The target is a ferredoxin from Bacteroidota, a member of a family of iron-sulfur proteins that carry electrons. The site an antibody Fv engages here combines two helices, their neighboring loops and strand residues that include the amino terminus.

Target sequence: MHLFLCNGGSCKAKGAEESTLRIRSLLSEKGISDRVHTTITLCNGRCNDGPVVISQPDGIWFKEITADACMAFVNSYIMNGETPESIRLYKYGDAVVNTAEIKVGKAQVKKTK

Starting Fv: VH: EVQLVESGGGLVQPKGSLKLSCAASGFDSSKYAMNWVRQAPGKGLEWVARILTKRVGHVTYYADSVKDRFTISRDDSQSMLYLQMNNLKTEDTAMYYCVRRPFDYWGQGTSVTVSS VL: DIQMTQSPASLSASVGETVTITCRASGNINGYLAWFQQKQGKSPQLLVYNADNLADGVPSRFSGSGSGTQYSLKINSLQPEDFGSYYCQHSSNEPWTFGGGTKLEIK

Modelled complex:
């Protein structure tokens, strides 16, 4: 399993750095750090839903994985195999990506000549 | 709907071996952690072993009382859970239950008696 | 390893009474505690998970509470079908352990 831990600006403002430390600590405590790899990423475009965690190969995006939510996330999803619907944003293979509240990126208005 | 059916129990002599099976149906068992729990006659419940999903490498955990003697395994393509029990002792005599994740669904159990 | 101390070991009560069973963990289990009912000759059934969440189909006269190391199961207005054995169990870190059980007898 591979977890991508969003640490873009908005996710950091919502506590993603502490969530990263807690997730990594929980994986070590369970003895599965060699089975669940974690990668810190920049913004993944879900600013209102942070902190975001993306899991592969399942292709699931999770929302609101705050420091307080990390133990429940690790226990229910990783240890038990549950996918709690209340924190699910998107799963690869869904017919429709939930695009409500996704912010459009801003174009670079001044290019070098 | 969700069903867990244990089999393979029986009478066995001390130091013998036995392999228990659990057939899962009504759900995708490959998505869930699975457990064995046992209950000696007239006694309380004892967790025995746990195996996680394939996506986390089928990592296993054991109670100290069975460590190095019992091996939990699974075959996700057949929706089967197994418990290989070696070097059996009289204190392993119990009803053995197949149980999903933290314990939301239990099988009916299979009885193991270890006696001379 | 976390040990669960369940009390009382046995309890007699009349229909309509309210009873409380307690479990104490030897270390913080962060609310990862479940309660099970086992009727004689049957498999255990989940009553409460994560300390205070009722499992599907469980009557509202059952309730769980607690945090840290101290947890309780309360049964309001006992019914004849409530007799049997009750077990607590933590699912914090492995190994998972059960309490010793409480046999509830209806007078």
């Amino acid at each position: 399993m591979h977890l991508f831990l969003c640490n873009g600006g908005s996710c950091k403002a919502k506590g993603a750095e502490e969530s990263t430390l807690r997730i990594r600590s929980l994986l070590s405590e369970k003895g599965i750090s060699d089975r669940v790899h974690t990668t810190i990423t920049l913004c993944n475009g879900r600013c209102n839903d942070g902190p975001v965690v993306i899991s592969q190969p399942d292709g699931i995006w999770f929302k609101e994985i705050t420091a307080d939510a990390c133990m429940a996330f690790v226990n229910s999803y990783i240890m038990n195999g549950e996918t709690p619907e209340s924190i699910r944003l998107y799963k690869y293979g869904d017919a429709v990506v939930n695009t409500a509240e996704i912010k459009v990126g801003k174009a670079q208005v001044k290019k070098t000549k | 709907e969700v069903q867990l059916v244990e089999s393979g129990g029986g009478l066995v002599q001390p130091k013998g071996s036995l392999k228990l099976s659990c057939a899962a149906s009504g759900f995708d068992s490959s998505k869930y952690a699975m457990n064995w729990v046992r209950q000696a006659p007239g006694k309380g419940l004892e967790w025995v072993a746990r195996i996680l999903t394939k996506r986390v490498g089928h990592v296993t955990y054991y109670a100290d009382s069975v460590k190095d003697r019992f091996t939990i395994s699974r075959d996700d393509s057949q929706s089967m859970l197994y418990l290989q029990m070696n070097n059996l002792k009289t204190e392993d005599t119990a009803m053995y239950y197949c149980v999903r994740r933290p314990f939301d669904y239990w099988g009916q159990g299979t009885s193991v008696t270890v006696s001379s | 390893d976390i040990q669960m101390t369940q009390s009382p070991a046995s309890l007699s009560a009349s229909v309509g009474e309210t009873v409380t069973i307690t479990c104490r963990a030897s270390g913080n289990i962060n609310g990862y505690l479940a309660w099970f009912q086992q009727k004689q000759g049957k498999s255990p059934q989940l009553l409460v998970y994560n300390a205070d969440n009722l499992a599907d189909g469980v009557p509202s006269r059952f309730s769980g509470s607690g945090s840290g190391t101290q947890y309780s199961l309360k049964i309001n207005s006992l019914q004849p079908e409530d007799f049997g054995s009750y077990y607590c169990q933590h699912s914090s870190n492995e190994p998972w352990t059960f309490g010793g059980g409480t046999k509830l007898e209806i007078k």

Every structure and outcome here is a computed prediction, untested by experiment. Antibody residues are marked heavy or light and numbered sequentially along each chain.

At the start, heavy Ala33, Arg50 and Leu52 gather around target Met79 and Asn80. Heavy Arg55 and Arg101 form salt bridges with target Asp58 and Glu82, respectively, while the light chain meets target Lys30, Met71 and Asn75. Each mutant is compared with the template, the best design so far.

What happens with heavy Arg50→Asn, Arg101→Tyr and Pro102→Leu?

Prediction: Computed binding goes down. The shorter heavy Asn50 loses the hydrogen bonds to target Met79 and Asn80. Heavy Tyr101 trades the salt bridge for contacts with target Lys30, Met79 and Asn80, and heavy Leu102 meets target Asn75. The pose shifts, and the new contacts apparently fail to repay the losses.

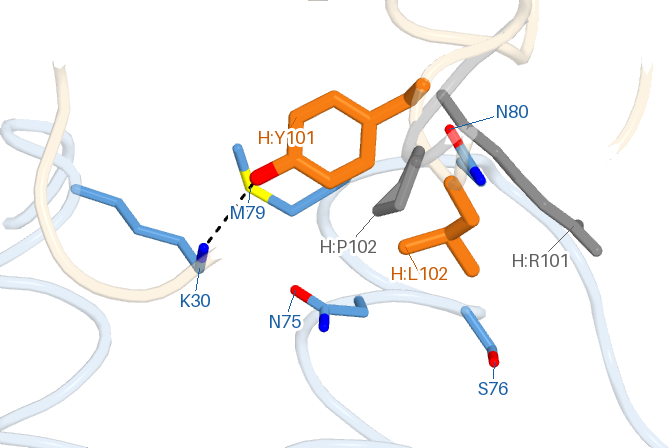
Heavy Arg101→Tyr and Pro102→Leu near target Lys30, Asn75 and Asn80, with old side chains gray, new ones orange and target residues blue. Here and below, any dashes link polar atoms that lie close in one sampled model; the description keeps to bonds found in a majority of the models.

How about heavy Tyr32→Val, Leu52→Asp and Thr53→Pro?

Prediction: The modelled interaction gets much weaker, and no reliable pose emerges. Heavy Leu52 lies against target Met79 in the template, so aspartate may put a charge on a greasy surface. Proline could also distort the loop.

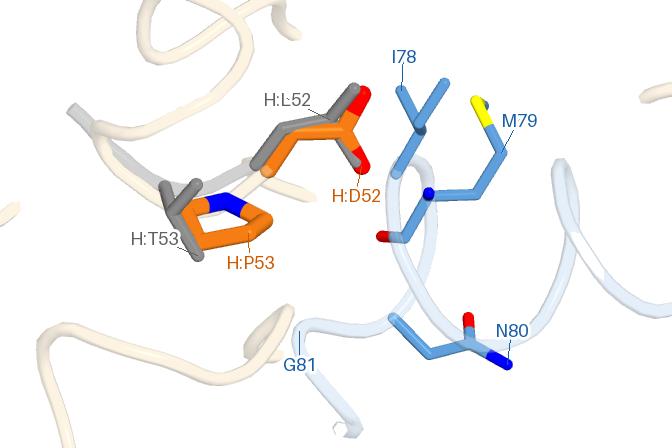
Heavy Leu52→Asp and Thr53→Pro near target Met79 and Gly81.

What do you expect from heavy Tyr32→His and Gly57→Ala with light Asn93→Gly?

Prediction: Computed binding drops steeply, leaving the pose uncertain. The template's hydrogen bonds from the heavy Gly57 backbone to target Arg35 and from light Asn93 to target Lys30 are both at risk, but no single mutation can be blamed.

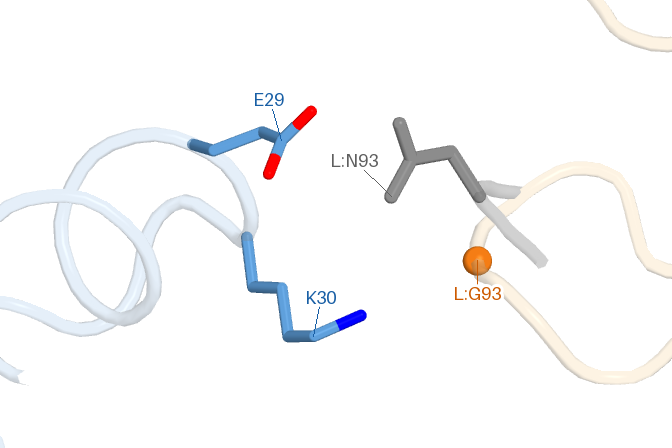
Light Asn93→Gly near target Glu29 and Lys30.

And heavy Tyr32→Leu, Ala33→Asn and Arg55→His?

Prediction: The set is predicted to be strongly deleterious. Without a dependable pose, we can only infer why. Heavy Ala33 sits backbone to backbone with target Asn80, where asparagine may crowd, and histidine lacks the reach and steady charge that heavy Arg55 offers target Asp58.

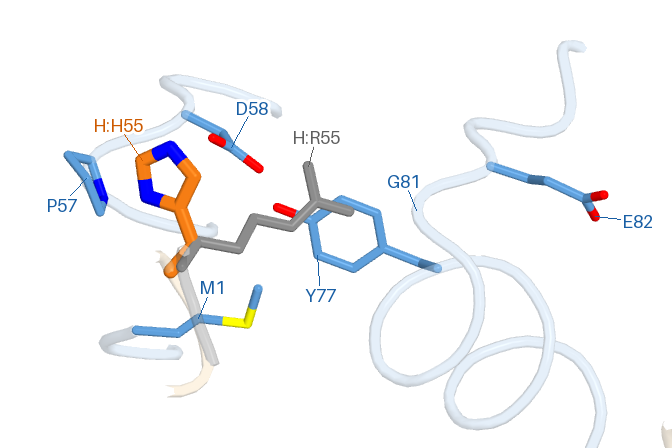
Heavy Arg55→His near target Met1, Asp58 and Tyr77.

What does light Trp96→Tyr do alone?

Prediction: The modelled interaction weakens. Neither ring touches the target consistently, yet heavy Ala33 lets go of target Asn80, which heavy Arg101 picks up, and heavy Val59 leaves target Arg35. The effect seems indirect, perhaps passing through the packing between the antibody chains.

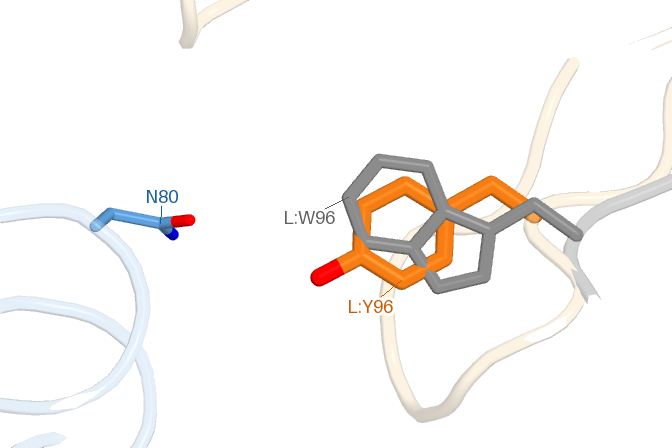
Light Trp96→Tyr with target Asn80.

Where do heavy Tyr32→Val and Leu52→Gln with light Asn30→Arg take us?

Prediction: Computed binding is about unchanged, and the template stays. Heavy Gln52 rests on target Met79 as leucine does, while light Arg30 only grazes target Met71, which asparagine packs against. The pose shifts, exchanging hydrogen bonds at target Met79 and Asn80 for contacts at target Ile32, Ile78 and Gly81.

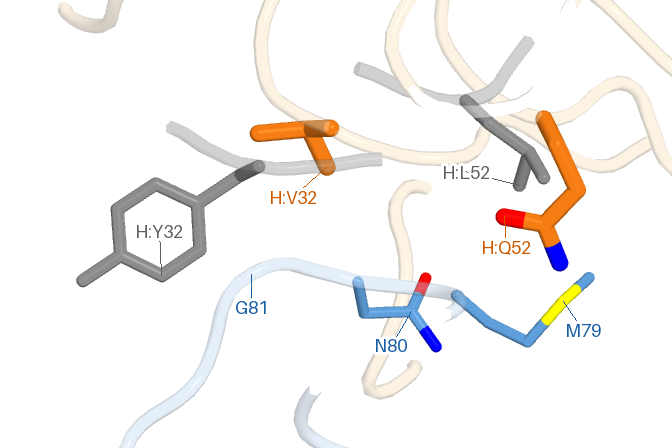
Heavy Leu52→Gln and Tyr32→Val near target Met79 and Asn80.

What follows from heavy Leu52→Tyr, Arg55→Ala and Val59→Arg?

Prediction: A large loss of computed binding, with no trustworthy pose. Alanine cannot pair with target Asp58, tyrosine may crowd target Met79, and arginine brings positive charge to where valine touches target Ile32 and the positive Arg35.

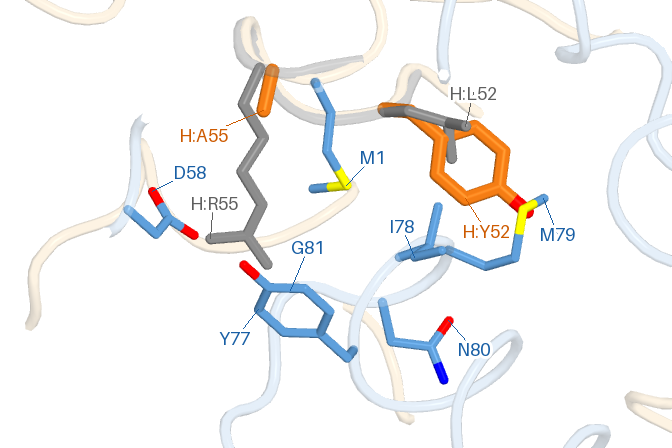
Heavy Arg55→Ala and Leu52→Tyr near target Asp58 and Met79.

How do heavy Arg55→Ser and Gly57→Ser fare with light Ser91→His?

Prediction: Computed binding goes up, and this mutant becomes the template. Heavy Ser55 keeps the backbone hydrogen bond to target Met1 and replaces the salt bridge to target Asp58 with a hydrogen bond, so a small polar group seems sufficient. Heavy Ser57 packs against target Arg35 in place of glycine's hydrogen bond, and heavy Val56 gains target Ile78. Light residue 91 makes no lasting target contact before or after, though it may share the credit.

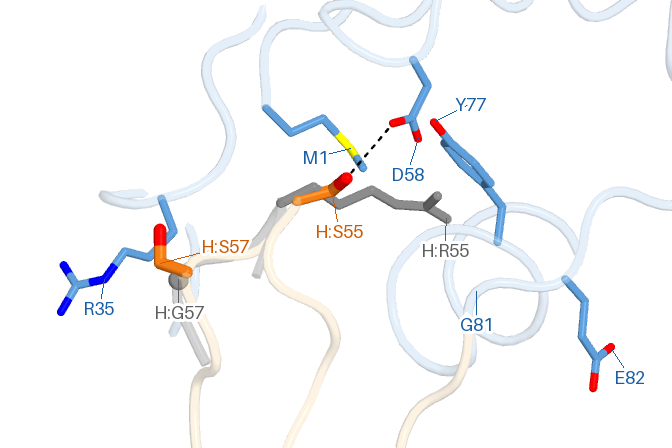
Heavy Arg55→Ser and Gly57→Ser near target Met1, Arg35 and Asp58.

What about light Asn30→His?

Prediction: This lone mutation is predicted to be severely deleterious, and the antibody can no longer be placed reliably. Light Asn30 lies against target Met71. A rigid ring may fit poorly there, whereas flexible arginine is tolerated in an earlier combination, but the contact hardly explains so large a loss.

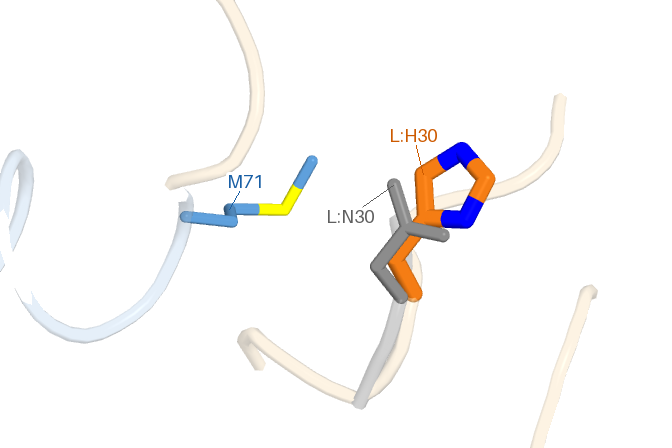
Light Asn30→His beside target Met71.

And heavy Tyr32→Leu by itself?

Prediction: The modelled interaction gets stronger, so leucine enters the template. Tyrosine only brushes target Asn80, and leucine only brushes target Asn80 and Gly81, which leaves the gain unexplained. Notice that this same mutation belongs to an earlier, strongly deleterious trio: a combination's result need not apply to each member.

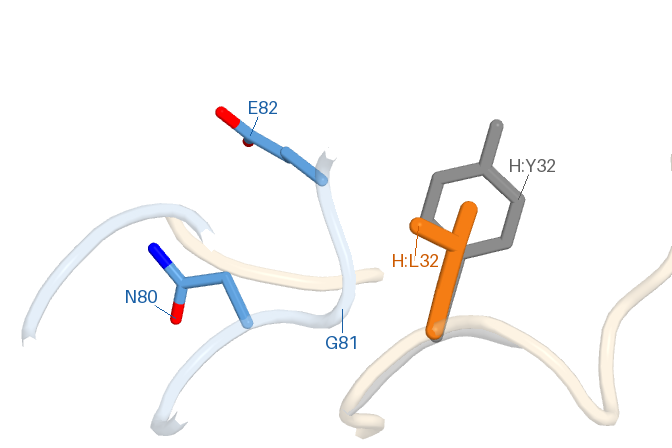
Heavy Tyr32→Leu near target Asn80, Gly81 and Glu82.

What if we make heavy Ser55→Arg and Ser57→Asp with light Ser92→Asn?

Prediction: The set is predicted to be neutral and is not kept. Salt bridges form from heavy Arg55 to target Asp58 and from heavy Asp57 to target Arg35, while light residue 92 loses its backbone hydrogen bond to target Lys30. That loss, or the cost of stripping water from charges, may cancel any gain.

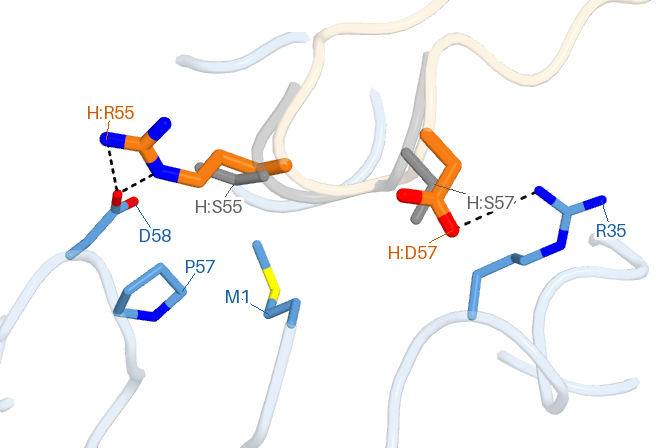
Heavy Ser55→Arg and Ser57→Asp near target Asp58 and Arg35.

Which way do heavy Thr53→Lys and Arg101→Ala with light Trp96→Tyr go?

Prediction: They are predicted to be beneficial, and all three join the template. Where threonine merely skims target Gly81, heavy Lys53 packs against it and reaches target Asp58 for a salt bridge. Heavy Ala101 still touches target Asn80 but gives up the bridge to target Glu82, onto which heavy Pro102 moves. Light Glu94 also loses its bridge to target Lys30. Light Tyr96, deleterious alone on the starting design, just grazes target Met79. Lysine is a plausible source of the gain, but no mutant isolates it.

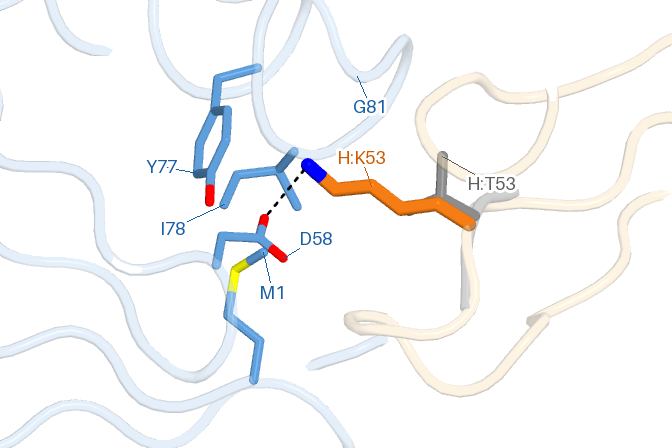
Heavy Thr53→Lys near target Asp58 and Gly81.

What comes of heavy Leu52→Glu, Lys53→Tyr and Ser55→Phe?

Prediction: The modelled interaction becomes far weaker, with no credible pose. Bulky rings replace both side chains that bond with target Asp58, and glutamate brings a charge toward target Met79. Either change could be costly.

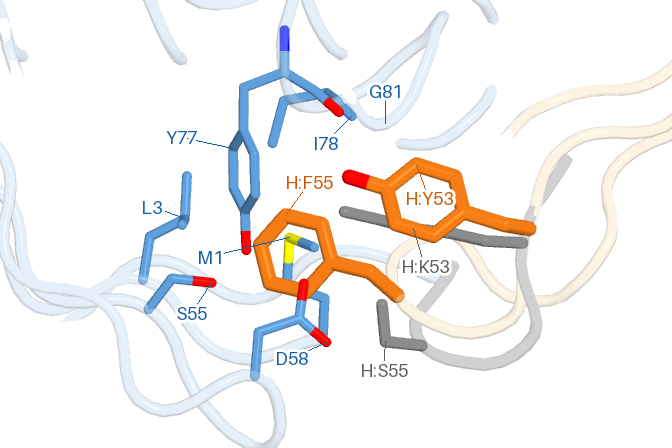
Heavy Lys53→Tyr and Ser55→Phe near target Met1, Asp58 and Tyr77.

How would you call heavy Val56→Phe and Pro102→Met with light Tyr96→Ser?

Prediction: Computed binding falls. Heavy Phe56 adds target Ile32, Val36 and Tyr77 to valine's partners, target Met1 and Ile78, and heavy Met102 stays on target Glu82. However, light Ser96 loses touch with target Met79, and light Asn93 loses its hydrogen bond to target Lys30. Phenylalanine may overfill its space, or serine may leave the light-chain loop unsupported.

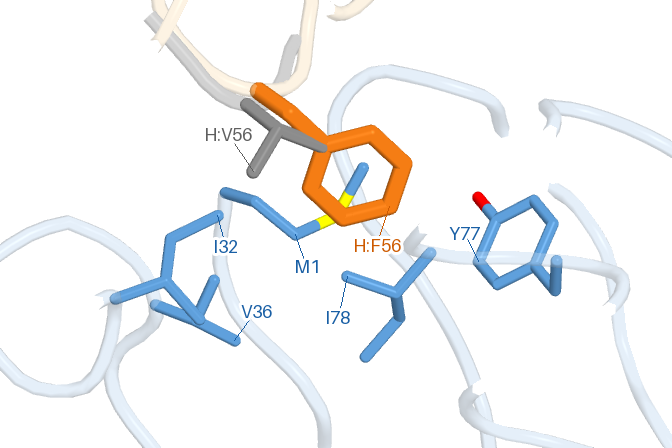
Heavy Val56→Phe among target Met1, Ile32, Val36, Tyr77 and Ile78.

What, then, of heavy Pro102→Met alone?

Prediction: Computed binding holds level, and proline stays. Methionine keeps target Glu82 and adds target Asn80 to no evident benefit. This suggests that the preceding loss involves the other two mutations.

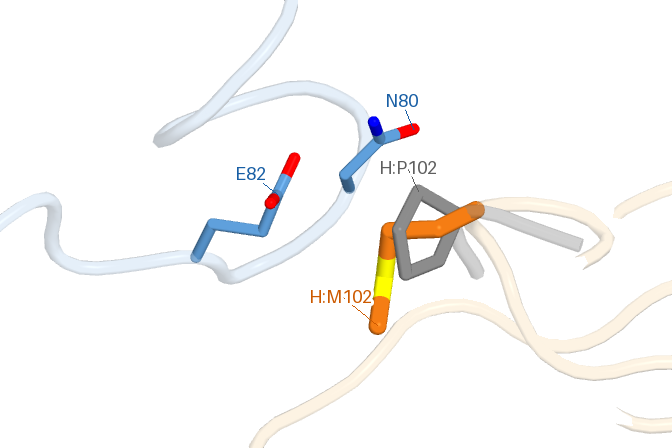
Heavy Pro102→Met near target Asn80 and Glu82.

How does heavy Lys31→Tyr compare?

Prediction: It is predicted to be neutral, so the template stands. Both residues only skim target Asn80 and Gly81, as suits a tolerant position on the rim.

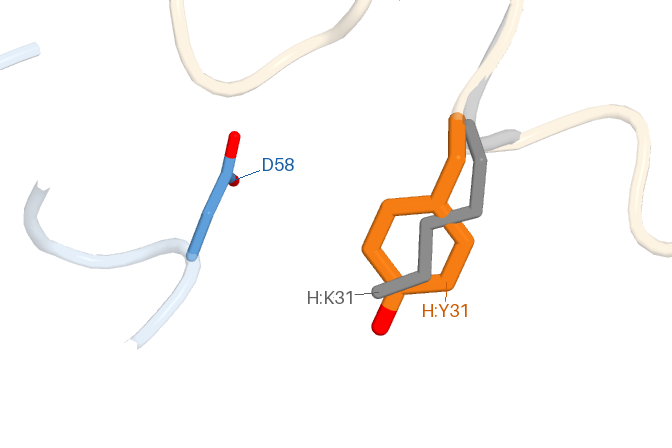
Heavy Lys31→Tyr with target Asp58.

What is your guess for light Asn93→Tyr?

Prediction: The modelled interaction is about as strong as before, and asparagine remains. Its hydrogen bond to target Lys30 gives way to a glancing touch from tyrosine, suggesting that this bond is dispensable here.

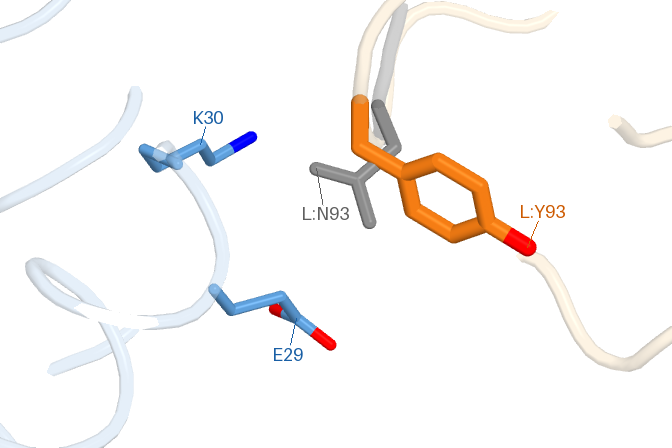
Light Asn93→Tyr near target Glu29 and Lys30.

The best design overall carries heavy Tyr32→Leu, Thr53→Lys, Arg55→Ser, Gly57→Ser and Arg101→Ala, with light Ser91→His and Trp96→Tyr. Its computed binding is far stronger than the starting design's, and its interface is confidently modelled.

Final Fv: VH: EVQLVESGGGLVQPKGSLKLSCAASGFDSSKLAMNWVRQAPGKGLEWVARILKKSVSHVTYYADSVKDRFTISRDDSQSMLYLQMNNLKTEDTAMYYCVRAPFDYWGQGTSVTVSS VL: DIQMTQSPASLSASVGETVTITCRASGNINGYLAWFQQKQGKSPQLLVYNADNLADGVPSRFSGSGSGTQYSLKINSLQPEDFGSYYCQHHSNEPYTFGGGTKLEIK

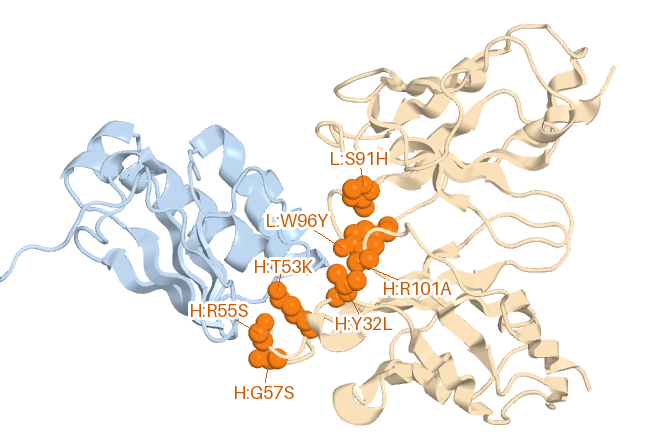
The whole complex, with the target pale blue, the antibody pale orange and side chains that differ from the start as orange spheres.

So what does this target want? Around target Met79 and Asn80, the predictions favor a small heavy Ala33, hydrogen bonds from heavy Arg50, and uncharged packing from heavy Leu52 and Tyr61, with heavy Leu32 beside target Gly81. At target Asp58 they favor a positive heavy Lys53 and a polar heavy Ser55. Compact hydrophobic side chains, heavy Val56 and Val59, cover target Met1, Ile78 and Ile32. Light Asn30 and Tyr32 cover target Met71, and the light Ser92 backbone bonds to target Lys30.

The predictions disfavor histidine at light 30. Judging only from combinations, they also disfavor acidic or aromatic residues at heavy 52, a short side chain at heavy 50, and leaving target Asp58 without a polar partner. Extra salt bridges or broader packing do not by themselves ensure stronger computed binding.